Substitutions in a minibinder against Pam3 gp18

The target is the cyanophage baseplate Pam3 plug gp18 domain-containing protein.

Target sequence: MSYYEIPLTTTPFDQKTFKLTLDGERNINILLKLRYYDLYELWVADVCDNSTGEELITGMPLVPGIDLLGQYAYLNIGSAQIVAVGPTAQEQPDNETLGSAWVLLWGDGS

Starting binder: MSLEEEMFLILDEFAKAMKDPEVRKELKKEAKKKDGSNKWLLKQGAKDGEKFVNMMKDIIEDAGEITPEKFRPNYEAVMAIKKFLKEIQ

This is the structural model for those sequences.
């Protein structure tokens, strides 16, 4: 059971790729496409298979308190959480704090 | 009727239903049964139905051409709402 921090920034319309090995043996290759809705103070991601270009999840809110991939166990791409790095009054990451005060963890799950 | 239009109609009916505090209470119970993004989305709908509907419509419009497979978290949330609305009638 391992979780890795996925480095994110607040660059508008950013795309981030990363590779992880899950359960010590299953490799995944992910492309995240990020966008921010300032009216709702909400980051949203599309999750793609970077090897094939297939969009696996579209419109995933980046919010804490849940396993972001909890309804997607059938995709076999692990578990993911948004977590605060210390005390904060914010309920979720905004356009100044994604990748700093709020970080994305991705790993094997449990 | 397109998939986008169908989802917008469901969201409009949801906004009307969320004016009733007892319906919001029932939706909070239903949201606790969900995982991942659906749990968060349904909790937002119970908290502020109008803001939730506007947010969902903006996300849907930005997605472009949608199919259930490509738009899974939001499509599944709207379908869960449709089912919920039928159950409370």
């Amino acid at each position: 059971m391992s979780y890795y921090e996925i480095p994110l920034t607040t660059t508008p319309f950013d795309q981030k790729t990363f590779k992880l090995t899950l359960d010590g043996e299953r490799n995944i290759n992910i492309l995240l496409k990020l966008r921010y809705y300032d009216l709702y103070e909400l980051w949203v991601a599309d999750v793609c298979d970077n090897s094939t270009g297939e969009e696996l999840i579209t419109g995933m809110p980046l919010v804490p308190g849940i396993d972001l991939l909890g309804q997607y166990a059938y995709l076999n791409i692990g578990s993911a959480q948004i977590v605060a790095v210390g005390p904060t009054a914010q309920e979720q990451p905004d356009n100044e704090t994604l990748g700093s005060a709020w970080v994305l963890l991705w790993g094997d799950g449990s | 009727m397109s998939l986008e239009e169908e989802m917008f109609l469901i969201l409009d009916e949801f906004a009307k239903a969320m004016k009733d505090p007892e319906v919001r209470k029932e939706l909070k119970k239903e949201a606790k049964k969900k995982d991942g993004s659906n749990k968060w989305l349904l909790k937002q709908g119970a908290k502020d139905g109008e803001k939730f509907v506007n947010m969902m419509k903006d996300i849907i419009e930005d997605a472009g051409e949608i199919t259930p497979e490509k738009f899974r978290p939001n499509y599944e949330a709207v379908m869960a709402i449709k089912k919920f609305l039928k159950e409370i009638q």

Every structure and every effect on binding described here is predicted by computation rather than measured.

Q: What does N54R, in helix 4, do to the starting binder?

A: Computed binding goes up. Like Asn54, the binder's Arg54 lies against target Tyr40 and hydrogen-bonds to it through the backbone. Nearby, binder Asp58 gains contact with target Tyr37, and binder Ile59 with target Val44, so the helix may sit better, though some backbone hydrogen bonds elsewhere are lost. This mutant becomes the parent, the best design so far, on which further substitutions are made.

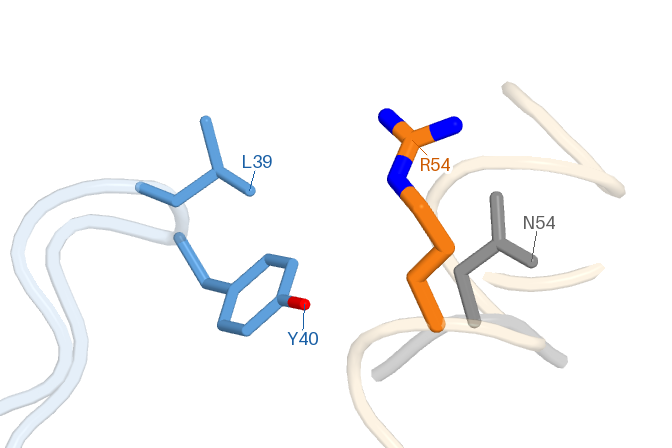
N54R beside target Leu39 and Tyr40, with the old side chain gray, the new one orange and target residues blue. Each close-up shows one of several predicted models, with close polar atoms joined by dashes; only those that persist from model to model count as bonds in the text.

Q: How does S37F, in helix 3, compare with this parent?

A: It is a large predicted loss. Binder Ser37 only grazes target Ile66 and Gln71. With phenylalanine there, the binder cannot be placed reliably on the target, so there are no new contacts to explain the result. The parent stays.

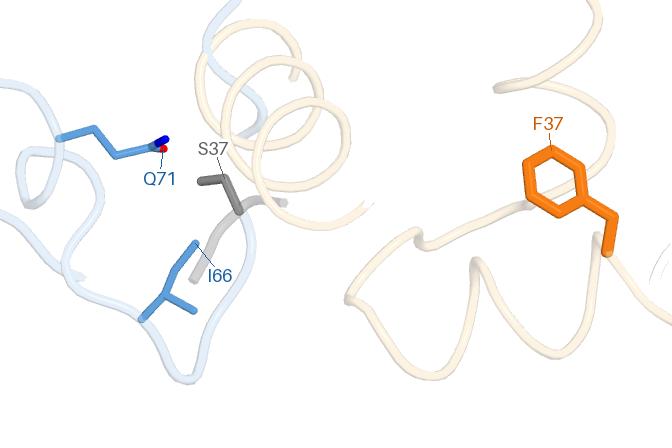
S37F laid onto the parent's pose, near target Ile66 and Gln71.

Q: What happens when K51Y and R54V are made together in helix 4?

A: Computed binding falls steeply, and neither is kept. Binder Lys51 and Arg54 both rest against target Tyr40, while the mutant has no dependable modelled position. Long, flexible side chains may suit that ring, but neither substitution can be blamed alone.

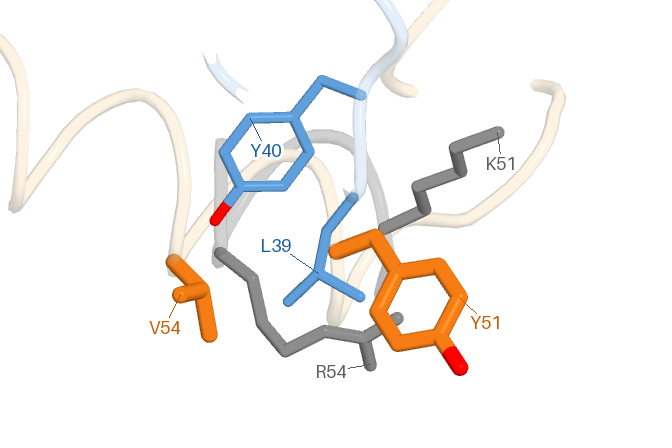
K51Y and R54V with target Leu39 and Tyr40.

Q: What is the effect of G36N, in the loop before helix 3?

A: It is predicted to be deleterious. Binder Gly36 brushes target Ile66, whereas Asn36 leans on target Gln71, which also gains a hydrogen bond from binder Ser37. However, binder Trp40 leaves target Pro61, and backbone hydrogen bonds to target Tyr37 and Glu55 disappear. Glycine, which stays, may allow a loop shape that seats the rest of the binder.

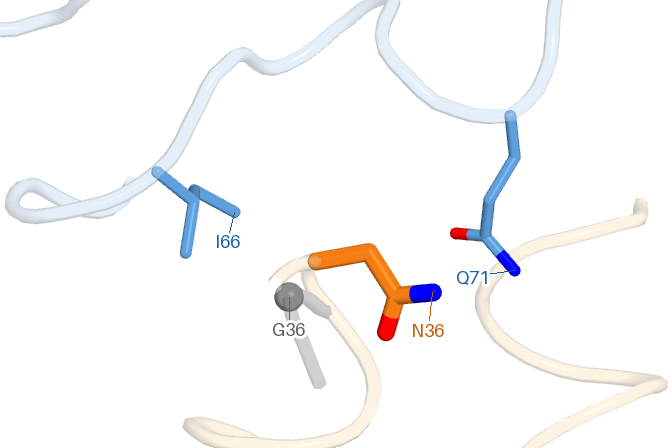
G36N with target Ile66 and Gln71.

Q: How does a mutant with S37Y in helix 3 and E87K in helix 5 fare?

A: It gives a large predicted gain and becomes the parent. Where serine made little contact, binder Tyr37 nestles against target Met60, Pro61, Ile66 and Leu68 and hydrogen-bonds to the Pro61 backbone. Binder Glu69 adds a backbone hydrogen bond to target Tyr72. Binder position 87 makes no lasting contact before or after, so the tyrosine is the likelier cause, although this pair does not isolate it.

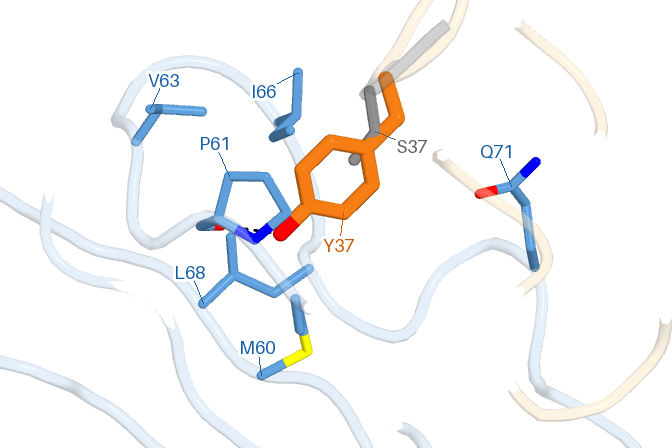
S37Y among target Met60, Pro61, Val63, Ile66, Leu68 and Gln71.

Q: What if Y37F removes that tyrosine's hydroxyl group?

A: Computed binding drops sharply, so tyrosine stays. Binder Phe37 still meets target Pro61, Ile66 and Leu68 and reaches Val63, but loses target Met60 and the hydrogen bond to the Pro61 backbone. More distant contacts with target Arg35, Tyr37 and Asp46 also go. Together with S37F, this suggests that a ring suits this hydrophobic patch when a hydroxyl anchors it.

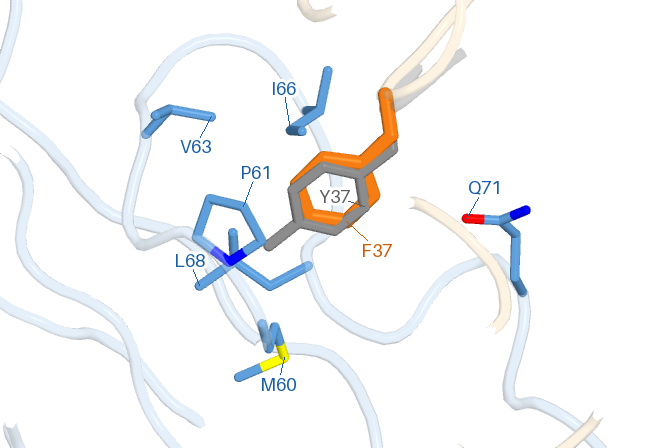
Y37F among target Met60, Pro61, Val63, Ile66, Leu68 and Gln71.

Q: What comes of K70Q with N74D, both in helix 5?

A: The pair is predicted to be strongly deleterious and is dropped. Binder Lys70 lies along target Glu55 and Leu56, pairs backbone to backbone with target Thr58 and bonds to target Tyr72. Gln70 offers just a side-chain hydrogen bond to that threonine. Binder Asp74 loses the bond that Asn74 makes to the backbone of target Gly59, plausibly because aspartate lacks the amide's hydrogen-bond donor. New contacts elsewhere apparently do not compensate.

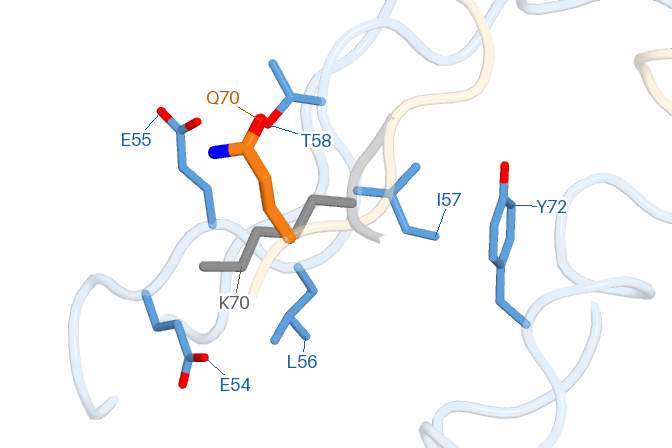
K70Q beside target Glu54, Glu55, Leu56, Ile57, Thr58 and Tyr72.

Q: What about E69K, in the loop before helix 5, combined with F71L within that helix?

A: A large loss is predicted, and the parent stands. Binder Phe71 covers target Thr58 and Gly59, whereas Leu71 sits against target Tyr72 and Tyr74. The backbone hydrogen bond from binder position 69 moves from target Tyr72 to Tyr74. This segment appears to shift, which could reflect the charge reversal, the missing ring or both.

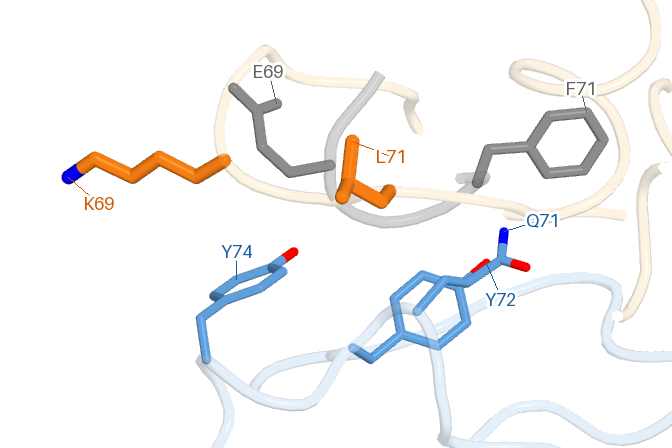
E69K and F71L near target Gln71, Tyr72 and Tyr74, with the parent laid onto the mutant's pose.

Q: How does the design respond to F8M in helix 1 and L41H in helix 3?

A: The pair is predicted to be beneficial, and both pass into the new parent. Binder position 8 has no stable target contact either way, and binder His41 only skims target Pro61, where Leu41 had no stable contact. Binder Glu69 and Arg72 gain hydrogen bonds to target Tyr74, while helix 4 loses some contacts. The benefit may be indirect, and the contacts do not reveal which substitution supplies it.

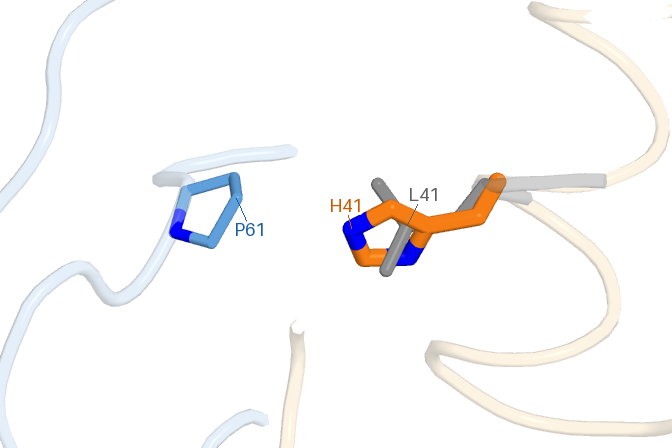
L41H next to target Pro61.

Q: What is the result of pairing I59A in helix 4 with F71L?

A: Computed binding goes far down, and the mutant is discarded. Binder Ile59 presses on target Tyr37 and Val44, and binder Phe71 on target Thr58 and Gly59. Their smaller replacements hardly reach the surface, suggesting that hydrophobic bulk matters. Both mutants containing F71L fare badly, but neither tests it alone.

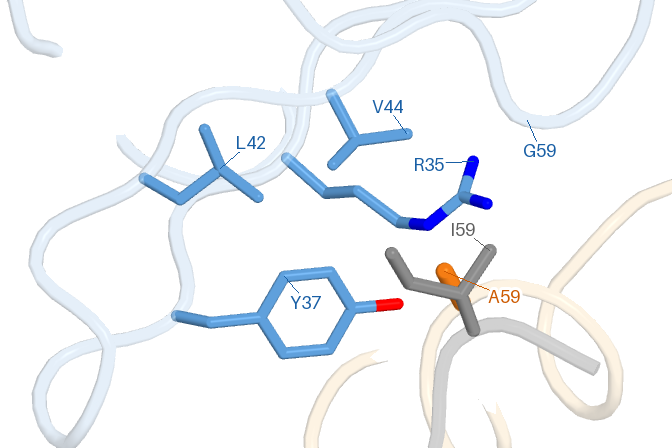
I59A with target Arg35, Tyr37, Leu42, Val44 and Gly59.

Q: What does R72K do in helix 5?

A: It is predicted to be neutral, and arginine is retained. Binder Lys72 still lies against target Gln71 and Tyr72 and keeps the backbone hydrogen bond to the latter. It gives up arginine's bonds to target Tyr74 and the Gln71 backbone, which therefore seem dispensable.

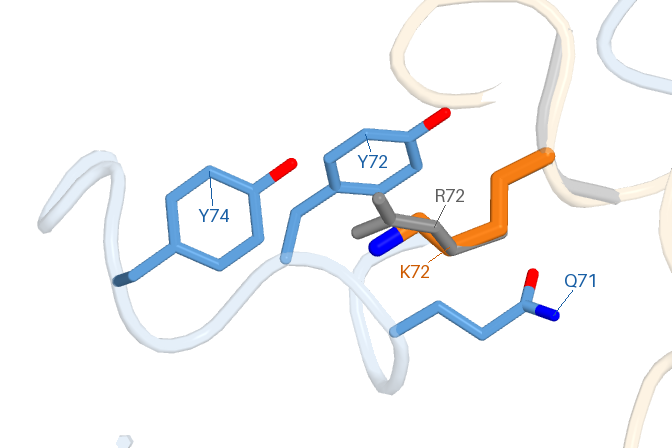
R72K with target Gln71, Tyr72 and Tyr74.

Q: How do E69M in the loop and N74S in helix 5 affect the design?

A: Computed binding goes down, so neither is adopted. Binder Glu69 hydrogen-bonds to target Tyr72 and Tyr74, and binder Asn74 to the backbone of target Gly59. Neither replacement holds a target contact. Methionine lacks the carboxylate and serine may be too short, but their effects cannot be separated.

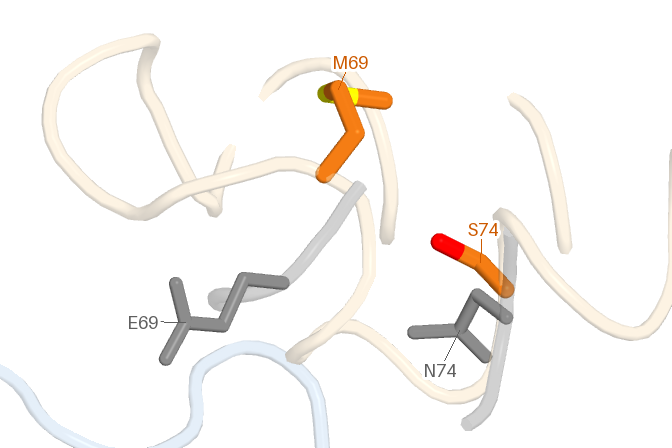
E69M and N74S, with the parent laid onto the mutant's pose and no target residue near enough to draw.

Q: What follows from P73Q in helix 5?

A: Computed binding is essentially unchanged, and proline remains. Binder Pro73 touches target Ile57 and Tyr72. Gln73 keeps the tyrosine, exchanges target Ile57 for Met60 and hydrogen-bonds to the backbone of target Leu68. Meanwhile binder Tyr37 loses that same methionine, so gains and losses may cancel.

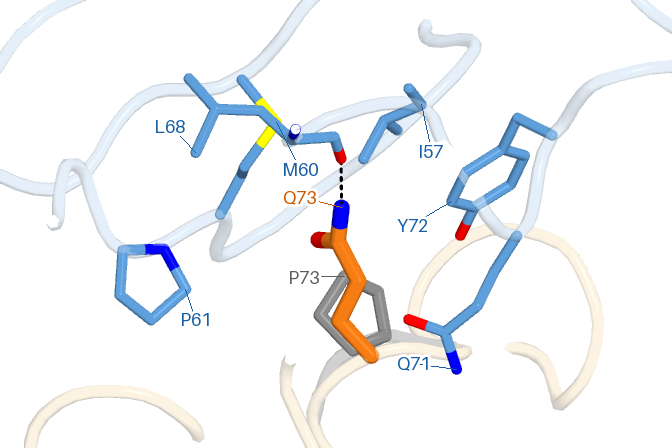
P73Q among target Ile57, Met60, Pro61, Leu68, Gln71 and Tyr72.

Q: And K29E in helix 2 together with K39R in helix 3?

A: Neither gain nor loss is predicted, and the parent is kept. Neither binder position engages the target steadily before or after, which probably explains why even a charge reversal is tolerated.

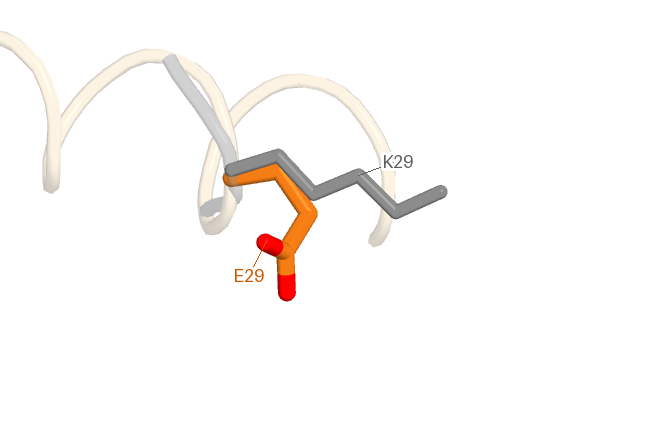
K29E, with no target residue near enough to draw.

Q: What happens with P73I and E76S, both in helix 5?

A: The predicted effect is neutral, and neither is carried forward. Binder Ile73 trades target Ile57 for Met60 while keeping target Tyr72, and binder Tyr37 again loses the methionine. Binder Ser76 lacks the hydrogen bond from Glu76 to target Gln71, and binder Glu69 lets go of target Tyr74. Those polar contacts may be minor, or offset by new packing.

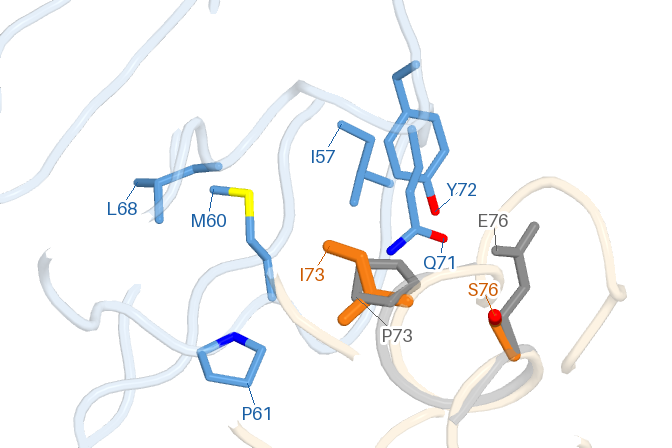
P73I and E76S among target Ile57, Met60, Pro61, Leu68, Gln71 and Tyr72.

Q: How does the loop substitution G36I fare alongside M55Q in helix 4?

A: The mutant shows a large predicted loss and is set aside. Binder Ile36 makes fuller contact with target Ile66 than glycine does, and binder Gln55, like Met55, meets target Tyr40 and Leu42. Yet binder Tyr37 loses target Met60, and binder Pro73 loses target Ile57. A constrained loop would fit the G36N result, though a polar amide against a hydrophobic surface could also be costly.

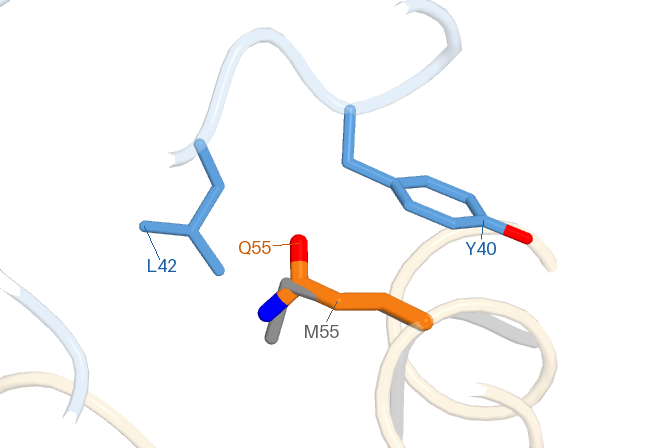
M55Q with target Tyr40 and Leu42.

The best design overall carries F8M, S37Y, L41H, N54R and E87K. Its computed binding is far above that of the starting binder, and its interface is modelled with confidence.

Final binder: MSLEEEMMLILDEFAKAMKDPEVRKELKKEAKKKDGYNKWHLKQGAKDGEKFVRMMKDIIEDAGEITPEKFRPNYEAVMAIKKFLKKIQ

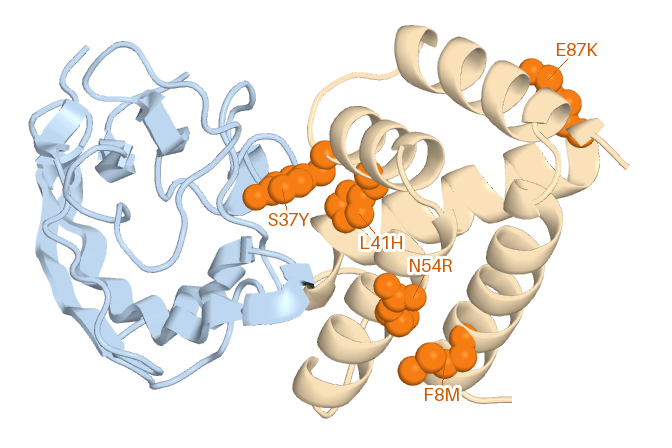
The final complex, with the target pale blue, the binder pale orange and side chains that differ from the start as orange spheres.

For this target, the predictions favor tyrosine at binder position 37, with its ring on target Met60, Pro61, Ile66 and Leu68 and its hydroxyl bonded to the Pro61 backbone. Beside it, binder Trp40, which is never varied, covers target Leu42, Pro61 and Val63.

In helix 4, they favor the long side chains of binder Lys51, Arg54 and Met55 around target Tyr40, and a bulky hydrophobic Ile59 against target Tyr37 and Val44. Binder Asp58 and Asp62 supply hydrogen bonds to those tyrosines. Around helix 5, they favor binder Lys70, aromatic Phe71 and the Asn74 amide along the target loop from Glu55 to Gly59, with binder Glu69 near target Tyr72 and Tyr74. Most of these preferences rest on paired substitutions, so they are less certain individually.

Binder positions 29, 39, 72, 73 and 76 tolerate the replacements tried. The predictions argue against phenylalanine at binder position 37, larger residues in place of Gly36, shrinking Ile59 and Phe71 together, and combinations that give up hydrogen bonds to the backbone of target Thr58 or Gly59.